# An antibody Fv against a Eubacterium helix-turn-helix protein

The target is a DNA-binding helix-turn-helix protein from Eubacterium: MNKEPETFNSLEQIKKICKEQGISVYKLSKESGIPYSSLNNMFNRNTDPSLSTLTKICYGLNISLSDFFSPAPSNVLLLNDEDREFMQLYNLLPKTKKQRLRAYLDGLVDDERSR

The starting heavy (HC) and light (LC) chains, each numbered sequentially, are: VH: QVQLQQSGADLVRPGASVKLSCTASGFDLSRHFIHWVKQRPEQGLEWIGRIKPRFGVTKYAPKFQDKATLTADTSSNTAYLQLSSLTSEDTAVYYCGRDHQIQSWGQGTTLTVSS VL: DIVMTQSQKLMSTSVGDRVSITCKASQIVLEDLAWYQQKPGQSPKPLIYLASNRNTGVPDRFTGSGSGTDFTLTINNVQSDDLADYFCLQAYDDTLTFGAGTKLELK

Predicted structure:
Amino acid sequence: MNKEPETFNSLEQIKKICKEQGISVYKLSKESGIPYSSLNNMFNRNTDPSLSTLTKICYGLNISLSDFFSPAPSNVLLLNDEDREFMQLYNLLPKTKKQRLRAYLDGLVDDERSR
Amino acid sequence: QVQLQQSGADLVRPGASVKLSCTASGFDLSRHFIHWVKQRPEQGLEWIGRIKPRFGVTKYAPKFQDKATLTADTSSNTAYLQLSSLTSEDTAVYYCGRDHQIQSWGQGTTLTVSS
Amino acid sequence: DIVMTQSQKLMSTSVGDRVSITCKASQIVLEDLAWYQQKPGQSPKPLIYLASNRNTGVPDRFTGSGSGTDFTLTINNVQSDDLADYFCLQAYDDTLTFGAGTKLELK
Repeated sequence: MNKEPETFNSLEQIKKICKEQGISVYKLSKESGIPYSSLNNMFNRNTDPSLSTLTKICYGLNISLSDFFSPAPSNVLLLNDEDREFMQLYNLLPKTKKQRLRAYLDGLVDDERSR
Repeated sequence: QVQLQQSGADLVRPGASVKLSCTASGFDLSRHFIHWVKQRPEQGLEWIGRIKPRFGVTKYAPKFQDKATLTADTSSNTAYLQLSSLTSEDTAVYYCGRDHQIQSWGQGTTLTVSS
Repeated sequence: DIVMTQSQKLMSTSVGDRVSITCKASQIVLEDLAWYQQKPGQSPKPLIYLASNRNTGVPDRFTGSGSGTDFTLTINNVQSDDLADYFCLQAYDDTLTFGAGTKLELK
């Protein structure tokens, strides 16, 4: 058995989410209920949080614990059924027909933007 | 890309209620804070409140505690601002915004309250 | 509520100038301060978050500085496209509050 387990850096994920949300350590303390000194020490000493601490941090960040461990689906669109059906049809088209469709849509959108 | 699409302009009578919408695209609403902001030319920008959509937790500015109700529907990726007992003082542009430092803004909804 | 004061309502400048717009909080807000640009008929455009960090797509000539109560937005090499209203926001308190704004115009 030569495979080593993958490691997950909880602290780096926390920093990434905090940067995305523009949340300061002070505000995370207020939103999570974790004392400011404890969060500050965690960041300064690069200490991995306990599961209990991580749960409070996720609450403060408005995410679930499962969201925290899953990559954010930045490339996944939340589509209704109609839009999903359109994308399925679009993806079946060859490249040249996709280009023709885009030109047609551009024309329709330009008409809608006209006074 | 990250967008907040707000509902169209609305004209309402005094005493009515209105529900303004803010639909997120390019991100999952349930992973972010959503703020609402009122803008009037002579009164400037006023923060109404914010919601954590995943948990349904809200905070309101004291001025808006009895005027505004913030809700969210995570299945439709939409946040709502309901304004009750409308008066001419509620005539304004209303914005939704994402995250702690309000780093993304909707295009605004113009509300006119007129007898 | 924390009052955010922008003492200059209007500033006149020329293309190529360096301009400093100030914002003072009535109490300490640490680094929880943001700056926005707004042009007529548009929504606010975020410039600076957490006092000194530029939002994505904001040119390097915009810089934020300060902490605590006294904050400055500096625009180096002013361009005609920079003529707008500028305002600050504190996000330290449970109730967020905005400055009244500073209008930057070309003289």

All structures and changes in binding are computed predictions, not laboratory measurements.

## The heavy-chain loops and CDR-L3

The HC P53G, LC Y92T variant seems, in prediction, to bind less strongly than the starting design, which serves as the template. HC Gly53, like the proline, only grazes target Asn62. LC Thr92 still packs against target Tyr26 but lacks the tyrosine's backbone hydrogen bond to Lys27. Either edit could be responsible.

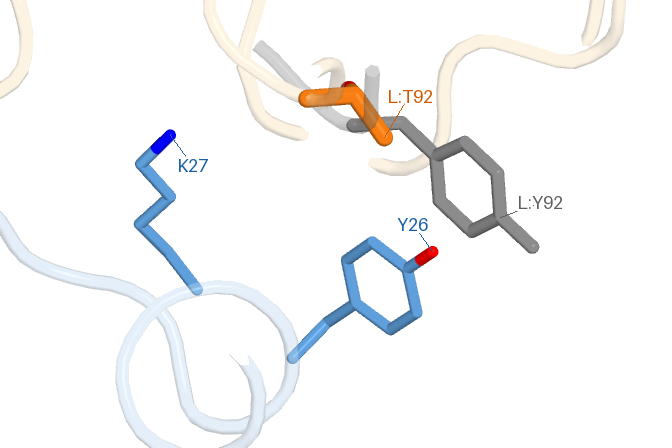
LC Y92T beside target Tyr26 and Lys27, with the old side chain gray, the new one orange and the target blue. Here and below, any dashes link polar atoms that lie close in one sampled model; the discussion ignores those that don't recur across predictions.

HC R31Y with R54K is predicted to be unfavorable to binding. Both arginines form salt bridges with target Asp67. HC Tyr31 offers only a hydrogen bond in exchange, while HC Lys54 keeps just its backbone bond to target Asn62. Losing both ion pairs may explain the decline.

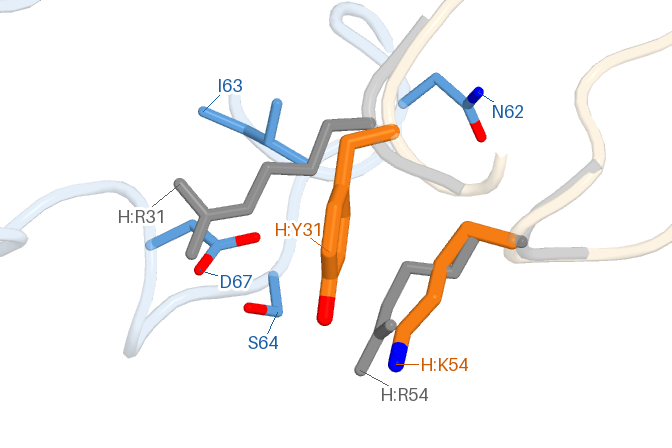
HC R31Y and R54K near target Asn62, Ile63, Ser64 and Asp67.

For the HC F55Y, H100K variant, we expect far weaker binding than the template's, and no reliable pose emerges. In the template, HC Phe55 rests on target Tyr59 and Asn62, and HC His100 on target Ile23, Lys27 and Glu31. A lysine beside Lys27 could be repelled, though the added hydroxyl at HC 55 may also matter.

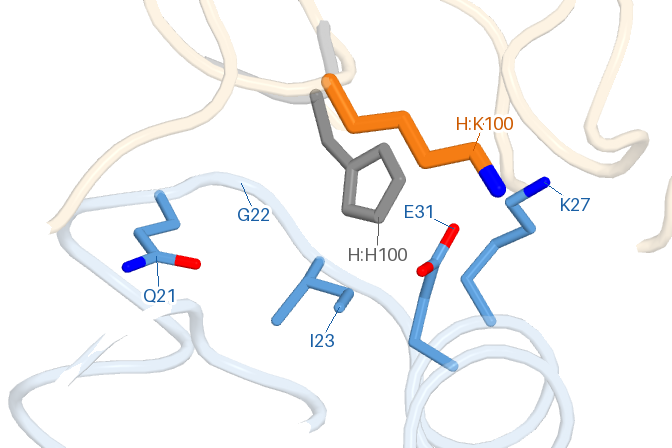
HC H100K laid onto the template's pose, near target Gln21, Ile23, Lys27 and Glu31.

The binder bearing HC P53R and LC Y92Q engages the target less tightly in the model. HC Arg53 remains marginal to the interface, and LC Gln92 preserves both of the tyrosine's contacts. Elsewhere, LC Asp94 approaches target Glu31, a possible source of repulsion.

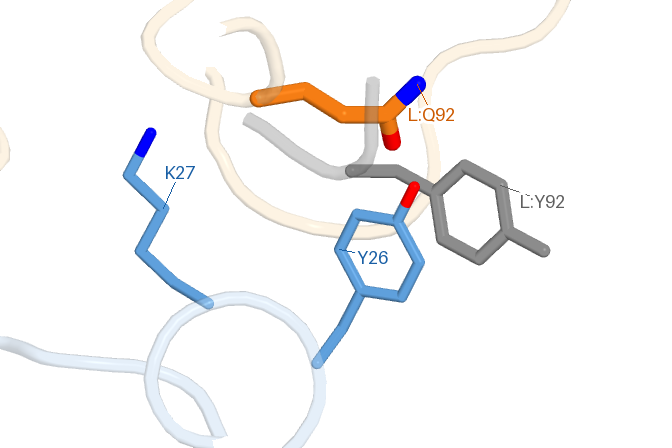
LC Y92Q beside target Tyr26 and Lys27.

The HC R31Y, R54I variant is predicted to bind far less strongly, with no dependable pose. Both salt bridges to target Asp67 are again removed. Only HC 54 differs from the earlier tyrosine variant, suggesting that branched, nonpolar isoleucine suits this polar patch less well than lysine.

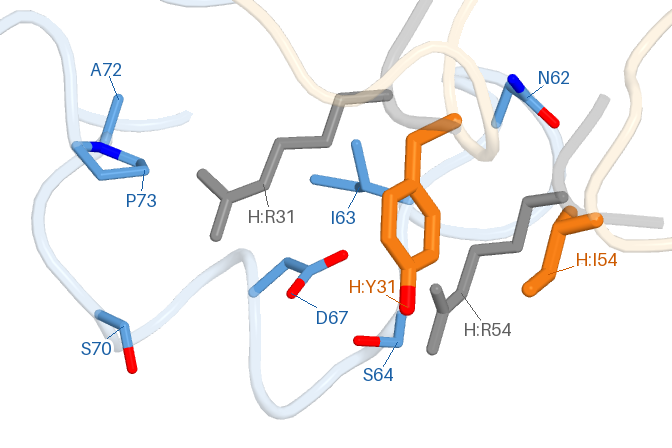
HC R31Y and R54I laid onto the template's pose, near target Asn62, Ile63, Ser64 and Asp67.

HC S100, introduced by the edit H100S, is computed to be favorable to binding, and this variant becomes the template. Serine keeps the backbone bond to target Gln21 and the packing on Ile23, but gives up contact with Lys27 and Glu31. Meanwhile, HC Val57 reaches target Tyr59 and LC Ala91 bonds to target Lys27, although a few other contacts lapse. The smaller residue may let neighboring loops settle better.

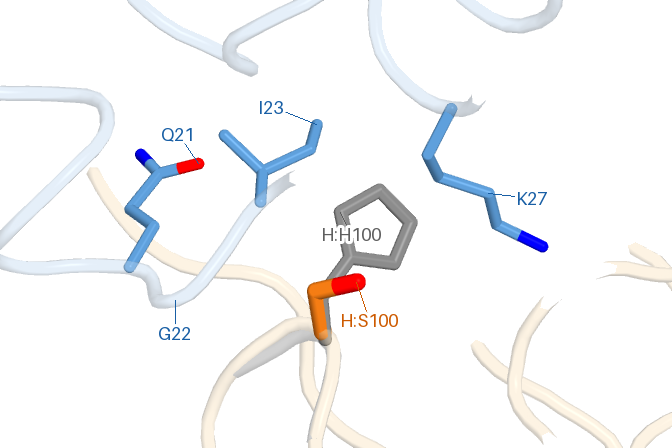
HC H100S near target Gln21, Gly22, Ile23 and Lys27.

## Around target Glu31 and Asn62

For HC S30D with R50L, we expect much weaker binding than the template's, and the model cannot place the binder with confidence. Leucine cannot reproduce the salt bridge from HC Arg50 to target Glu31, and aspartate adds a charge beside target Asn62. The missing bridge is a plausible cause, but is not tested alone.

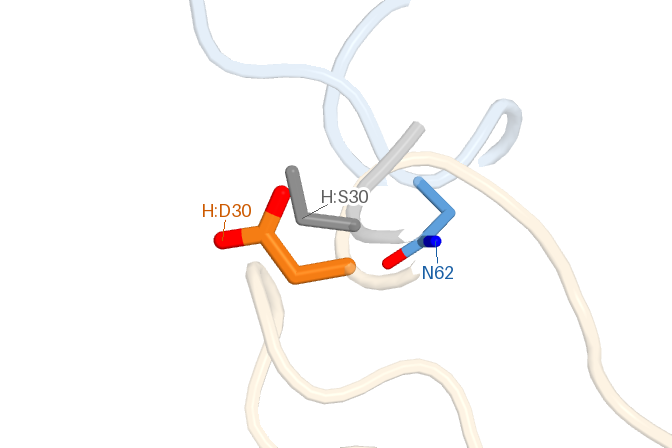
HC S30D laid onto the template's pose, beside target Asn62.

The binder bearing HC I34M, K52L, R54Q and D99N is modelled as engaging far less tightly, again without a trustworthy pose. HC Ile34 has no steady contact, and HC Asp99 lies against target Gln21. The other two edits remove salt bridges, from HC Lys52 to target Glu31 and from HC Arg54 to target Asp67. The lysine also bonds to the backbone of target Tyr59, so its loss may be especially costly.

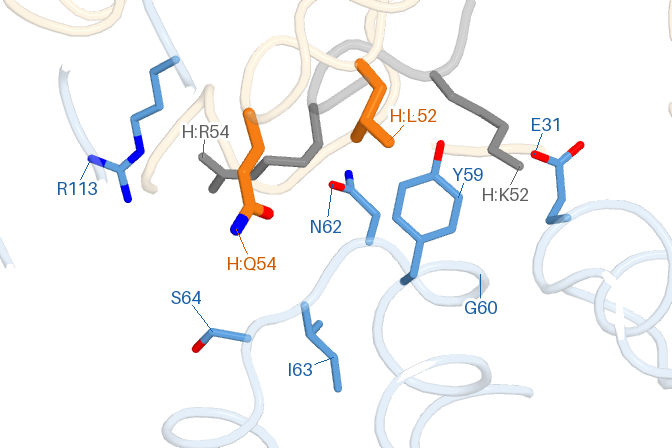
HC K52L and R54Q near target Glu31, Tyr59, Asn62 and Ser64.

The variant combining HC H32Y and F33L with LC L30V and D32T is predicted to bind far less strongly, and its pose is unresolved. In the template, HC His32 contacts target Glu20 and Asn62, while HC Phe33 spans target Gln21, Glu31, Leu61 and Asn62. LC Leu30 packs on target Tyr26, and LC Asp32 bonds to target Ser24. Smaller side chains may leave gaps on both sides of the interface.

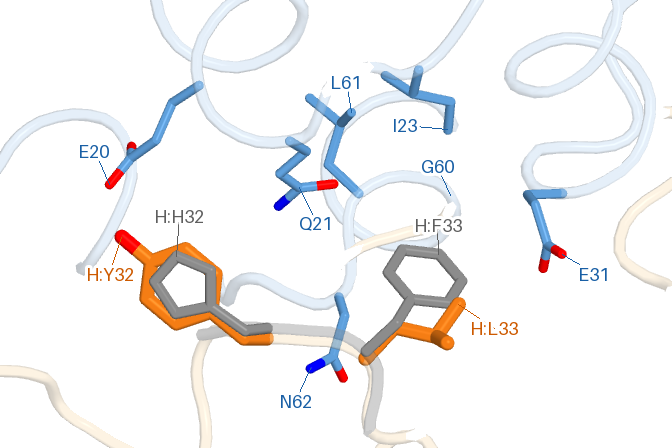
HC H32Y and F33L laid onto the template's pose, near target Glu20, Gln21, Glu31, Leu61 and Asn62.

Together, HC D28L, R54E and D99N and LC Y92H are predicted to favor binding, and all four enter the template. HC Asn99 gains a hydrogen bond to the backbone of target Glu20, plausibly helped by removing a negative charge near that acidic residue. HC 28 still has no steady contact, and LC His92 packs on target Tyr26 without the tyrosine's hydrogen bond. HC Glu54 keeps the backbone bond to target Asn62 but replaces a salt bridge with a like charge near Asp67. That bridge is evidently dispensable here, though no single edit can be credited.

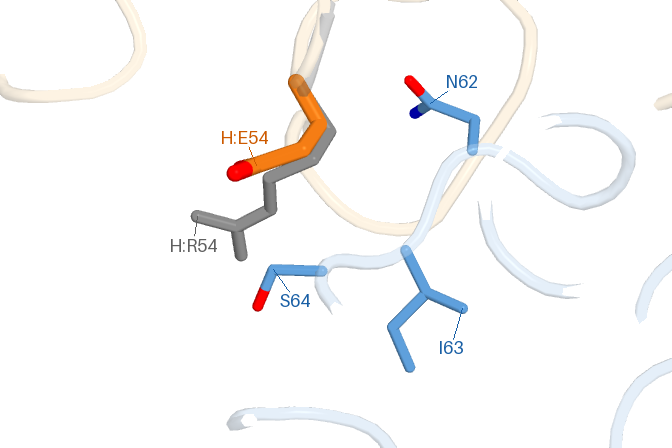
HC R54E near target Asn62, Ile63 and Ser64.

For the HC F33M, F55L variant, we expect far weaker binding than the template's. HC Met33 holds none of the phenylalanine's contacts steadily, and HC Leu55 merely brushes target Tyr59 and Asn62. The pose shifts, and HC Arg50 loses its salt bridge to target Glu31. The two rings probably help seat the heavy chain.

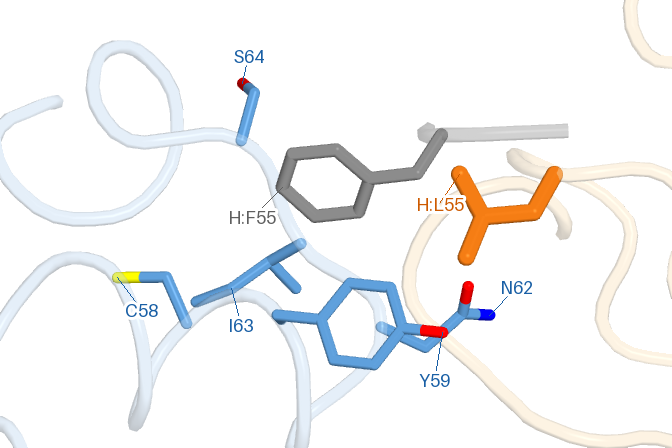
HC F55L near target Tyr59, Asn62 and Ile63.

## The light-chain contacts and the heavy-chain rim

The binder bearing HC E54R and S100H with LC D32E and H92Y engages less tightly in the prediction. HC Arg54 recovers its bridge to target Asp67, LC Tyr92 its backbone bond to target Lys27, and LC Glu32 adds packing on target Tyr26. However, HC His100 lacks the serine's backbone bond to target Gln21, and HC Val57 leaves target Tyr59. This fits a preference for a small residue at HC 100.

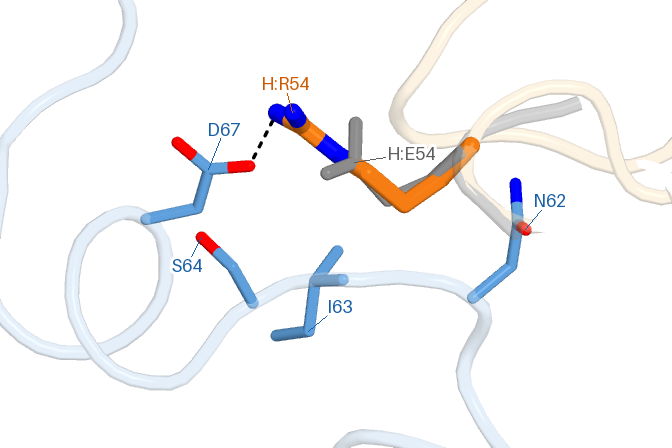
HC E54R near target Asn62, Ile63, Ser64 and Asp67.

The HC R50Y, LC H92E variant is predicted to bind much less strongly, with no credible pose. Glutamate replaces a ring that packs on target Tyr26, and tyrosine removes the HC Arg50 bridge to target Glu31. This second setback on replacing the arginine points to its charge, although both involve another edit.

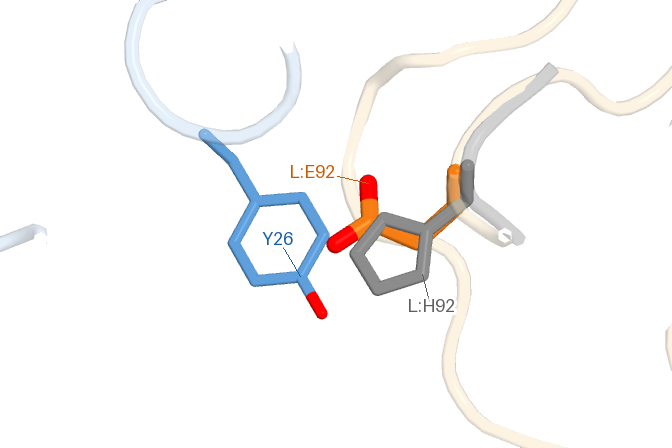
LC H92E laid onto the template's pose, beside target Tyr26.

LC H92D with L96F appears inconsequential for predicted binding, so the template stays. LC Asp92 retains the packing on target Tyr26 and adds a backbone bond to Lys30. LC Phe96, like the leucine, scarcely reaches target Lys27. An acid is thus tolerated at LC 92, which strengthens the suspicion that losing HC Arg50 harmed the previous variant.

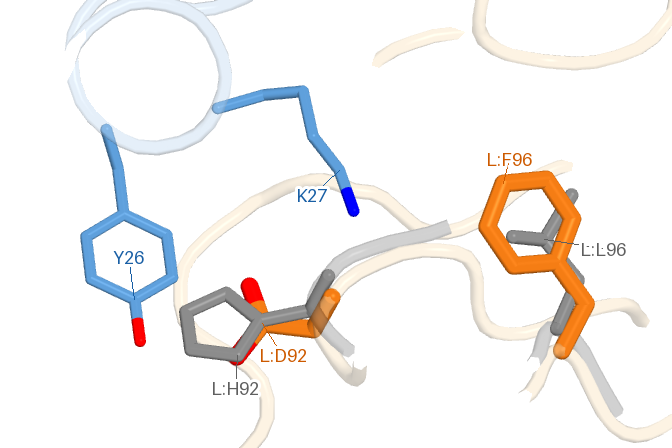
LC H92D and L96F near target Tyr26 and Lys27.

For HC S30N, we expect binding on par with the template's, and the edit is not kept. Serine here only skims target Asn62 and Ile63, and asparagine extends that light contact to Asp67. Either small polar residue seems to suit this rim position.

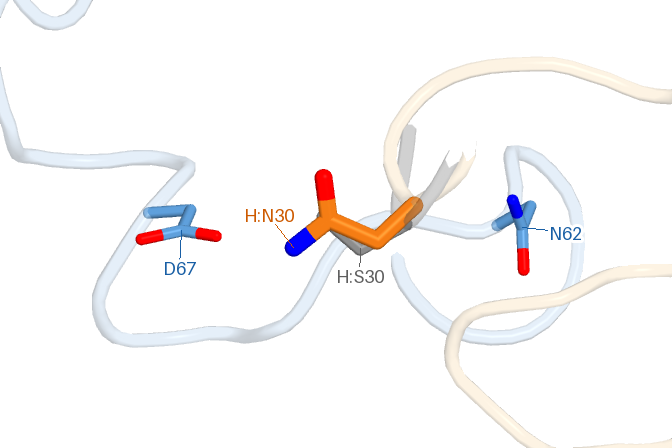
HC S30N near target Asn62 and Asp67.

The binder bearing HC L29I and I102L is modelled as engaging more tightly, and both edits are kept. HC Ile29 makes a backbone bond to target Asn62, which leucine hardly reached, while HC 102 remains without steady contact. HC Arg31 gains a bond to the backbone of target Ser70, and HC Lys52 packs on target Glu31. HC Asn99 loses its bond to target Glu20, and HC Ser100 loses its contacts. These conservative swaps probably act indirectly, through loop shape.

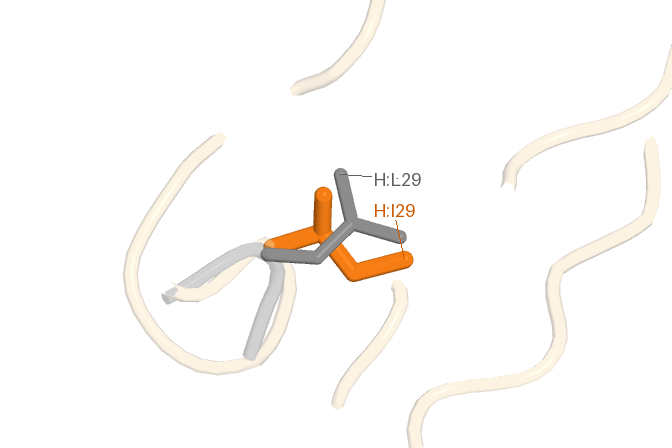
Close-up of HC L29I.

## The interface as a whole

This last template is the best design overall, with a confidently modelled interface and far stronger predicted binding than the start. It carries HC D28L, L29I, R54E, D99N, H100S and I102L, and LC Y92H.

Its sequences are: VH: QVQLQQSGADLVRPGASVKLSCTASGFLISRHFIHWVKQRPEQGLEWIGRIKPEFGVTKYAPKFQDKATLTADTSSNTAYLQLSSLTSEDTAVYYCGRNSQLQSWGQGTTLTVSS VL: DIVMTQSQKLMSTSVGDRVSITCKASQIVLEDLAWYQQKPGQSPKPLIYLASNRNTGVPDRFTGSGSGTDFTLTINNVQSDDLADYFCLQAHDDTLTFGAGTKLELK

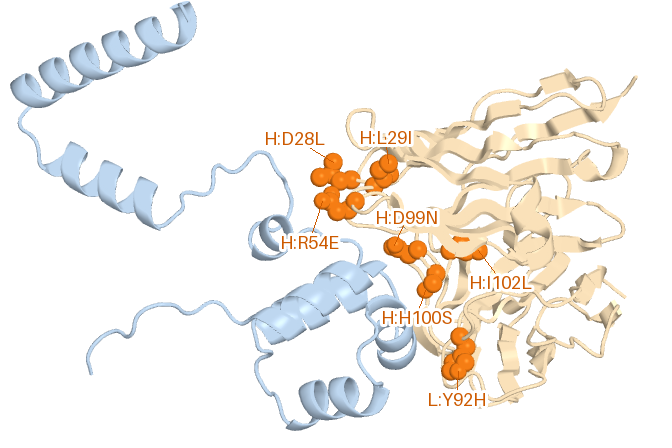
The final complex, with the target pale blue, the binder pale orange and side chains that differ from the start as orange spheres.

The predictions favor a binder that meets target Glu31 with positive charges at HC Arg50 and Lys52, and target Asp67 with HC Arg31. They favor phenylalanines at HC 33 and 55, covering target Gln21, Leu61 and Tyr59, while the backbone of CDR-H1 and CDR-H2 bonds to target Asn62. On the light chain, the favored design holds target Tyr26 with LC Leu30 and His92, Ser24 with LC Asp32, and Lys30 with LC Asp94. HC 54 needs no positive charge, and LC 92 needs no ring.

The best-isolated preference is for small serine over histidine at HC 100. The remaining cautions rest on combined edits: the predictions disfavor lysine at HC 100, isoleucine at HC 54, replacing the central phenylalanines, and removing the charges that face target Glu31.